A patch of exposed isoleucines and tyrosines, edged with arginines and a lysine, asks two things of a binder: to cover the greasy surface, and to leave the neighboring charges with suitable partners. This was the problem posed by a site on a bacterial OmpA family protein, and the candidate was an 80-residue minibinder. Nothing was measured in a lab, so every structure and effect described here is a computed prediction.

Target sequence: MNSEKLANGSSQIIIDLLDYLTNNPKIKIEIHGNICCNPNTNDVKLSYRRAKYIFDYLIKNGIATSRLGYHGYGSANPIYKIPEKSYQEELANRRVEILIIEK

Starting binder: NWILEGLGEVESWTDEDFPEAVRDRFRDVRELFRERRRLVRQGESELIIEFVEMDIEDSFNDFENALARERAREAAERNQ

In the starting model, the binder's second helix supplied most of the nonpolar contacts, against target I14, Y53, I54 and Y57, and formed salt bridges with target R50 and R94. Its first helix reached target S11, Y87 and E90. Each mutant was built on the best design so far, called the reference, and compared with it. Mutations always refer to the binder.

The first mutant was L32V, in the first helix, where the leucine had no steady contact with the target. It ranked worse than the reference, and no reliable bound arrangement emerged. Direct contacts do not explain this, but valine is shorter and less comfortable in a helix, so the binder's own structure may have suffered.

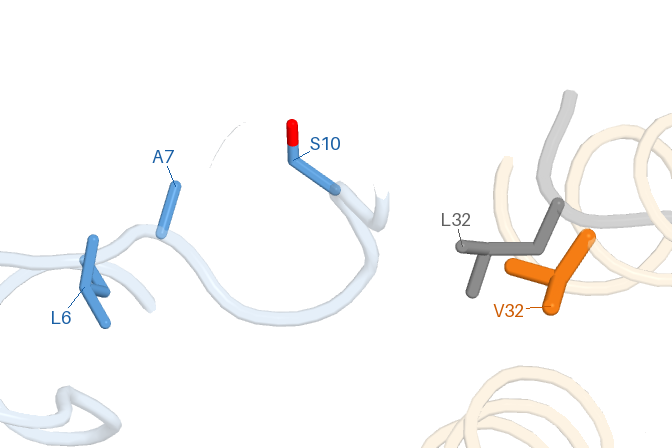
L32V near target L6, A7 and S10, with the old side chain in gray, the new one in orange and target residues in blue. Each close-up shows one of several predicted models, with close polar atoms joined by dashes; the description keeps to bonds found in a majority of the models.

F51K changed a phenylalanine in the second helix that lay against target I14 and I54. The predicted effect was negative, and the binder's placement became uncertain. Two isoleucines offer nothing to a charged amine, so lysine probably made a poor substitute for the ring.

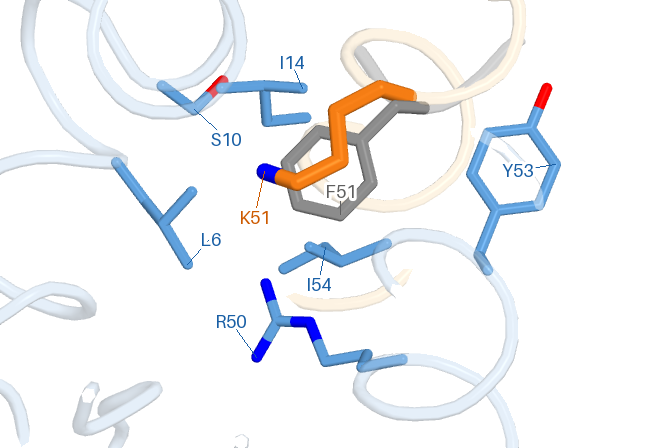
F51K, laid onto the earlier design's pose, with target I14, R50, Y53 and I54.

Further along that helix, D58E and D62K were made together. D58 had touched target L46 and paired with R50, while D62 paired with R94. This mutant scored below the reference and had no dependable docking. Putting a lysine opposite an arginine is a plausible cause, although the longer acid at 58 could also have contributed.

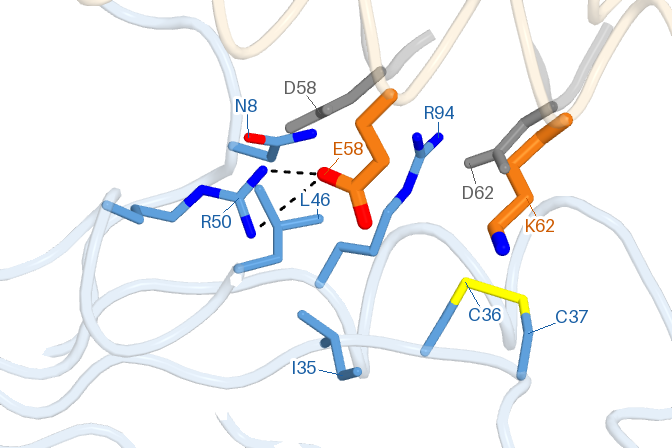
D58E and D62K with target L46, R50 and R94.

F51Q returned to the ring resting on target I14 and I54. It ranked lower, with the complex left unresolved. Glutamine is neutral, so charge alone was unlikely to explain the lysine result. Both replacements removed a broad, flat surface suited to covering isoleucines.

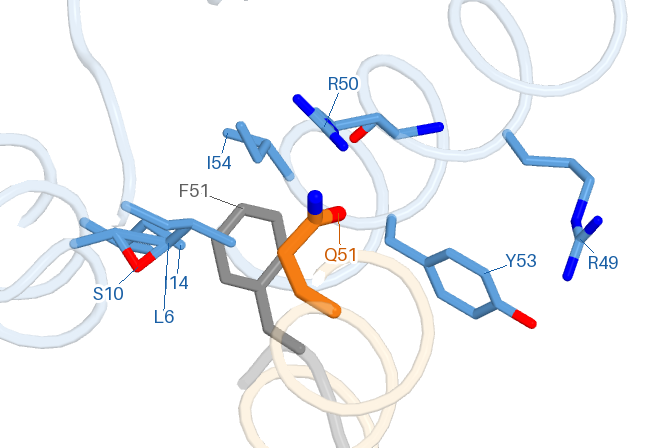
F51Q with target I14, Y53 and I54.

The next mutant combined E35D, L39Y and L47M. In the first helix, E35 had hydrogen bonded to target S11, including its backbone, and L39 had grazed the same serine. In the second, L47 lay across target Y53, Y57 and K60. The trio ranked about level with the reference and was not kept.

The shorter D35 lost the hydrogen bonds and only brushed target G9. However, Y39 settled against S11 and bonded to the backbone of Q12, while M47 kept the leucine's partners, added D56 and made a backbone hydrogen bond to Y53. Binder I48 and F51 also gained contacts, with target I15 and S11 respectively. Gains and losses may have cancelled.

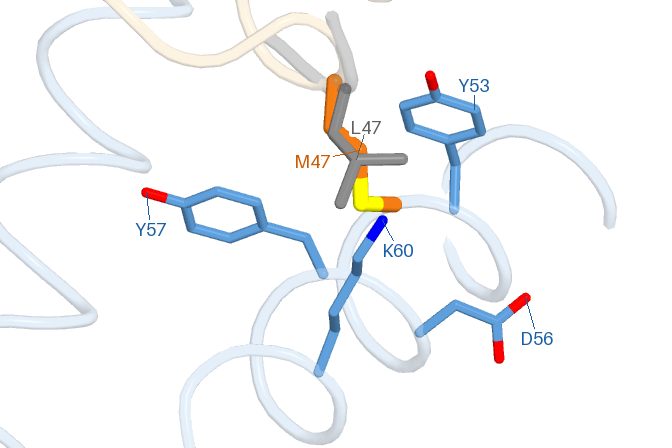
L47M with target Y53, D56, Y57 and K60.

L32T placed a small polar residue at the leucine that lacked a steady target partner. It was predicted to be damaging, and the model could not place the binder with confidence. Threonine, like valine, branches right beside the backbone, so both results fit a need for leucine's bulk or its preference for helices.

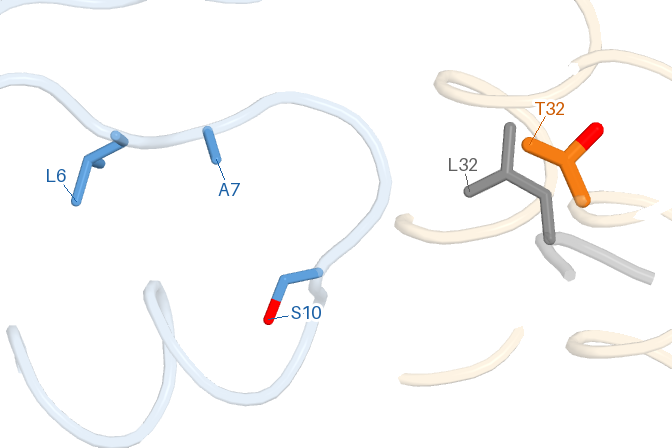
L32T near target L6, A7 and S10.

L39M, D55L and D58N came as a set. L39 had only skimmed target S11, but both aspartates formed salt bridges with target R50, and D58 also touched L46. The mutant ranked worse and gave no trustworthy complex. Removing both negative charges around the arginine seems the likeliest reason, though no mutation was isolated.

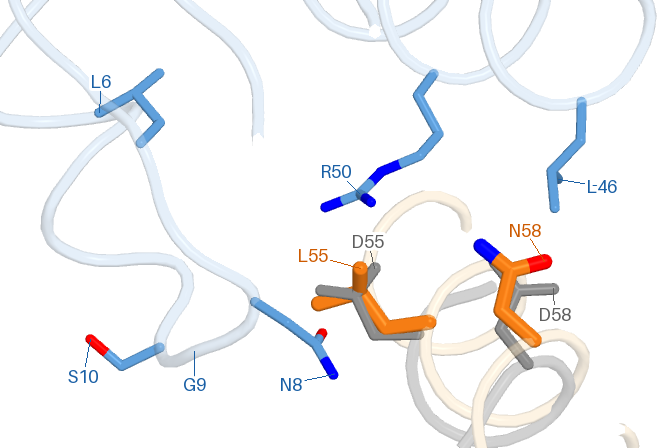
D55L and D58N with target L46 and R50.

I48L swapped one isomer for another near the start of the second helix, where the isoleucine met target I14 and Y57. It scored far above the reference and took its place. L48 kept both contacts and also reached target S11 and I15. Leucine branches one carbon further out, which probably let it cover more of this surface while also suiting the helix better.

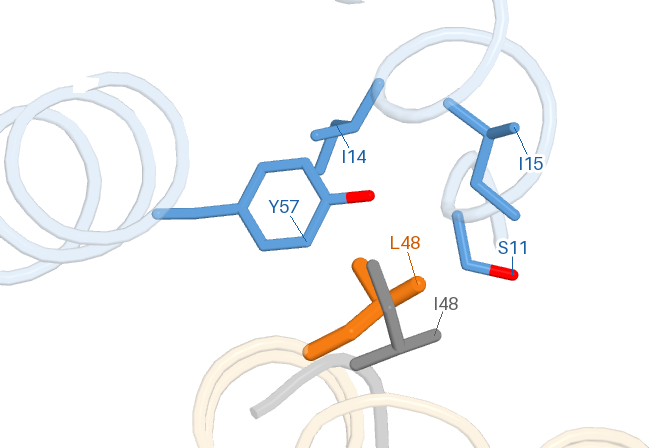
I48L with target S11, I14, I15 and Y57.

On this new background came E44W, D58R and D62G. E44, in the loop between the helices, had made only glancing contact with target I15. D58 touched L46 and now shared target R94 with D62, which also sat near the like charge of E90. The predicted effect was strongly negative, with no credible docking. R94 lost both acidic partners and a positive charge was introduced nearby, though a helix-loosening glycine or the bulky tryptophan could share the blame.

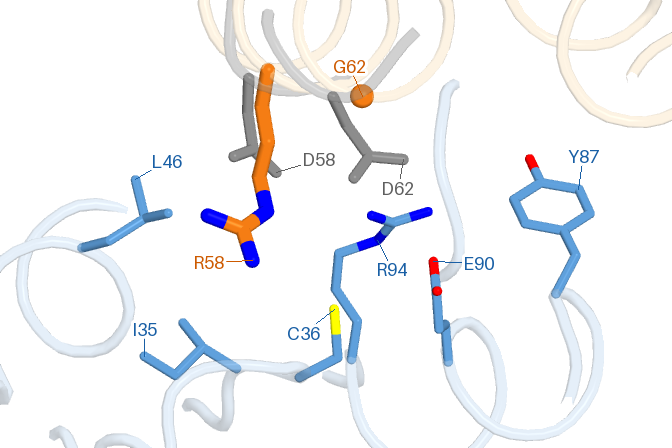
D58R and D62G with target L46, E90 and R94.

D62T changed only the aspartate lying between an attraction to target R94 and a possible repulsion from E90. It ranked far lower, and the binding arrangement was again uncertain. The salt bridge apparently mattered more than relief from the like charge, in keeping with the earlier mutants that replaced this acid.

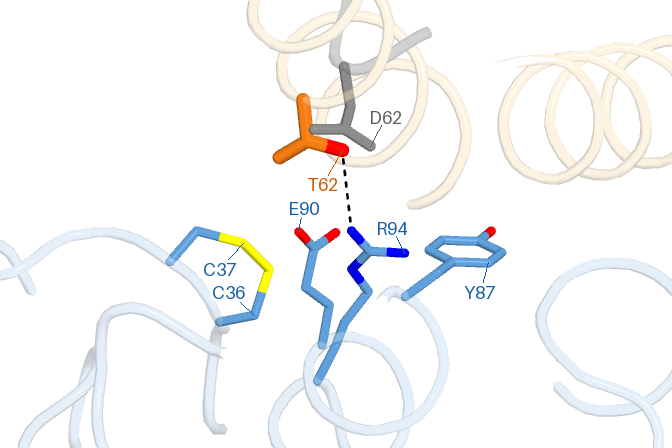
D62T with target E90 and R94.

F51Y added a hydroxyl to the ring, which in this reference touched target I14, R50, Y53 and I54. The mutation was predicted to be tolerated, with no clear gain, and was not adopted. Tyrosine kept all four partners. Set beside lysine and glutamine, this suggested that the aromatic ring was what the pocket needed.

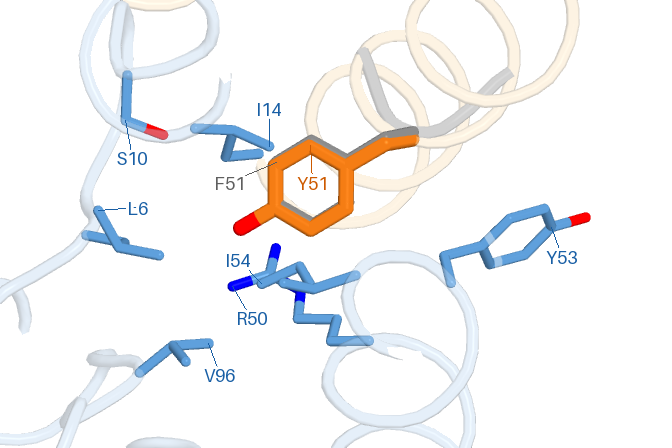
F51Y with target I14, R50, Y53 and I54.

L7K, E44R and S45D all fell in loops. L7 had no lasting target contact, E44 brushed target I15, and S45 rested on Y57. Together they ranked higher, and all three entered the reference. D45 stayed on Y57 and gained a salt bridge with target K60, whereas K7 remained without a partner and R44 still only grazed I15. The new charge pair is the most visible explanation, but the gain belongs to the set.

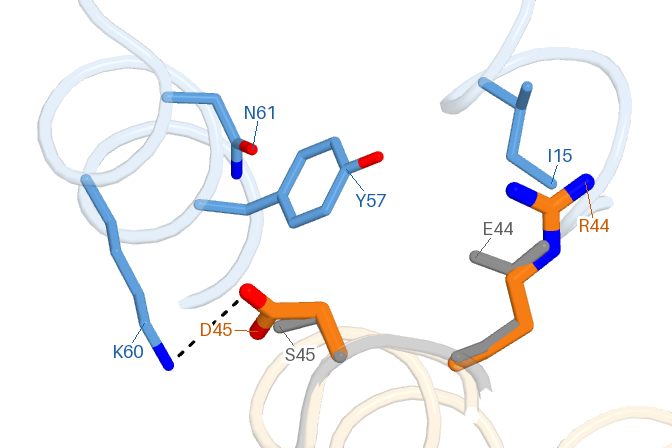
S45D and E44R with target I15, Y57 and K60.

R25V and E35S altered two polar contacts of the first helix. R25 had leaned on target Y87 and paired with E90, while E35 touched G9 and hydrogen bonded to S11. This mutant scored far below the reference and lacked a convincing bound structure. Valine cannot form a salt bridge and serine has much less reach than glutamate, so either loss, or both, could have mattered.

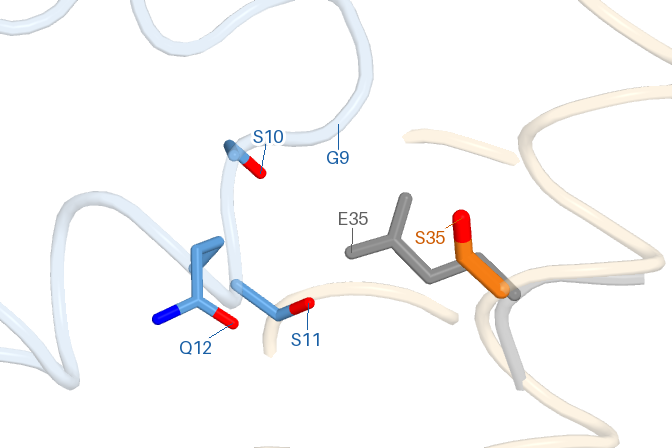
E35S with target G9, S10, S11 and Q12.

Another mutant carried R23H, D28H and D45S. In the first helix, R23 had no steady partner on the target and D28 touched and hydrogen bonded to Y87. In the loop, D45 contacted target Y57 and paired with K60. The combination ranked much worse.

H23 still made no steady contact, and H28 lay against target Y87 and L91 without the hydrogen bond. S45 kept Y57 but lost K60. Elsewhere, binder L47 came away from target Y53, and D58 lost its bridge to R94, suggesting that the disturbance spread beyond the mutated sites.

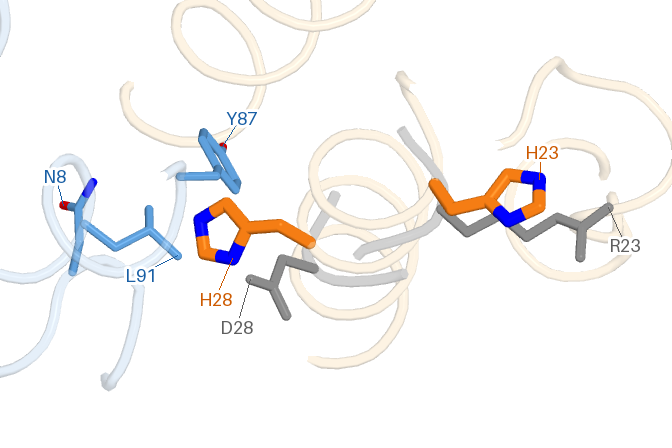
D28H and R23H with target Y87 and L91.

D28Y replaced just the aspartate that hydrogen bonded to target Y87. It scored about the same as the reference, which stayed unchanged. Y28 traded that bond for packing against Y87 and L91, much as histidine had. The hydrogen bond therefore looked replaceable, which points tentatively to other changes, such as the lost K60 bridge, for the previous drop.

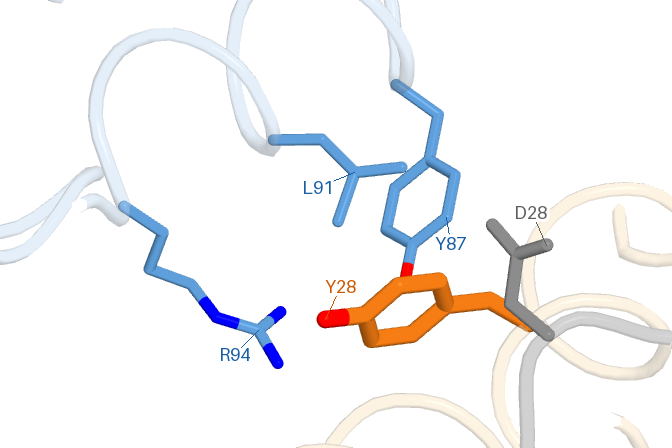
D28Y with target Y87 and L91.

V52Q enlarged a second-helix residue that just reached target S11. The predicted effect was negative. Q52 made only faint contact with G9 and S11, and binder E35 lost its hydrogen bond to the S11 backbone. The longer polar side chain may have disturbed that neighbor while offering little itself.

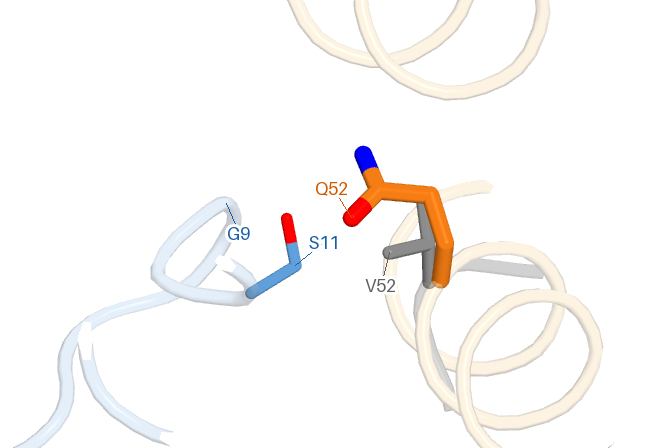
V52Q with target G9 and S11.

F51Y was then paired with D55E, changing both the ring among target I14, R50, Y53 and I54 and an aspartate bridging to R50. The pair ranked better and became the reference. Y51 kept its packing and now hydrogen bonded to the backbone of target L6. E55 retained R50 and reached G9, and binder E35 gained packing against S11. Since F51Y alone had been neutral on an earlier reference, the longer acid may have helped directly or by positioning the tyrosine, but D55E was never tried alone.

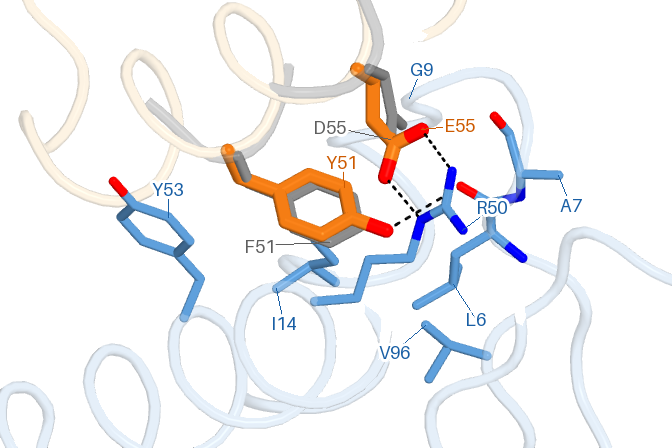
F51Y and D55E with target L6, G9, I14, R50 and Y53.

That mutant was the best design overall. Carrying L7K, E44R, S45D, I48L, F51Y and D55E, it ranked far above the start and had a confidently predicted interface.

Final binder: NWILEGKGEVESWTDEDFPEAVRDRFRDVRELFRERRRLVRQGRDELLIEYVEMEIEDSFNDFENALARERAREAAERNQ

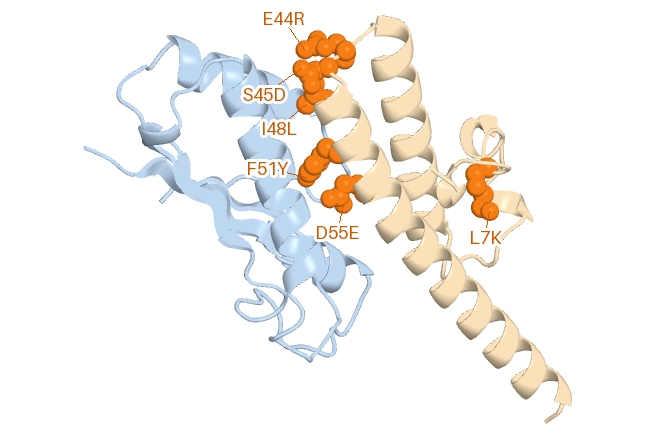
The final complex, with the target in pale blue, the binder in pale orange and side chains that differ from the start as orange spheres.

For this target, the predictions favor a well-fitted nonpolar center: leucine at binder position 48 over target I14, I15 and Y57, and an aromatic ring at 51 against I14 and I54, with L47 and M54 covering Y53. Around it, they favor acids facing the target's positive charges, at binder 45 for K60, 55 and 58 for R50, and 58 and 62 for R94. The evidence is clearest at 62, since the others changed only in combinations. On the first helix, they support keeping R25 and E35 as a pair, for target E90 and S11, while position 28 accepted either aspartate or tyrosine against Y87.

The changes to avoid, by the same predictions, are lysine or glutamine in place of the ring at 51, neutral or positive residues in place of the acids facing the arginines, and glutamine at 52. Valine and threonine at 32 were also disfavored, even though the leucine there had no steady target contact at the start and came to rest on target G9 in the final model.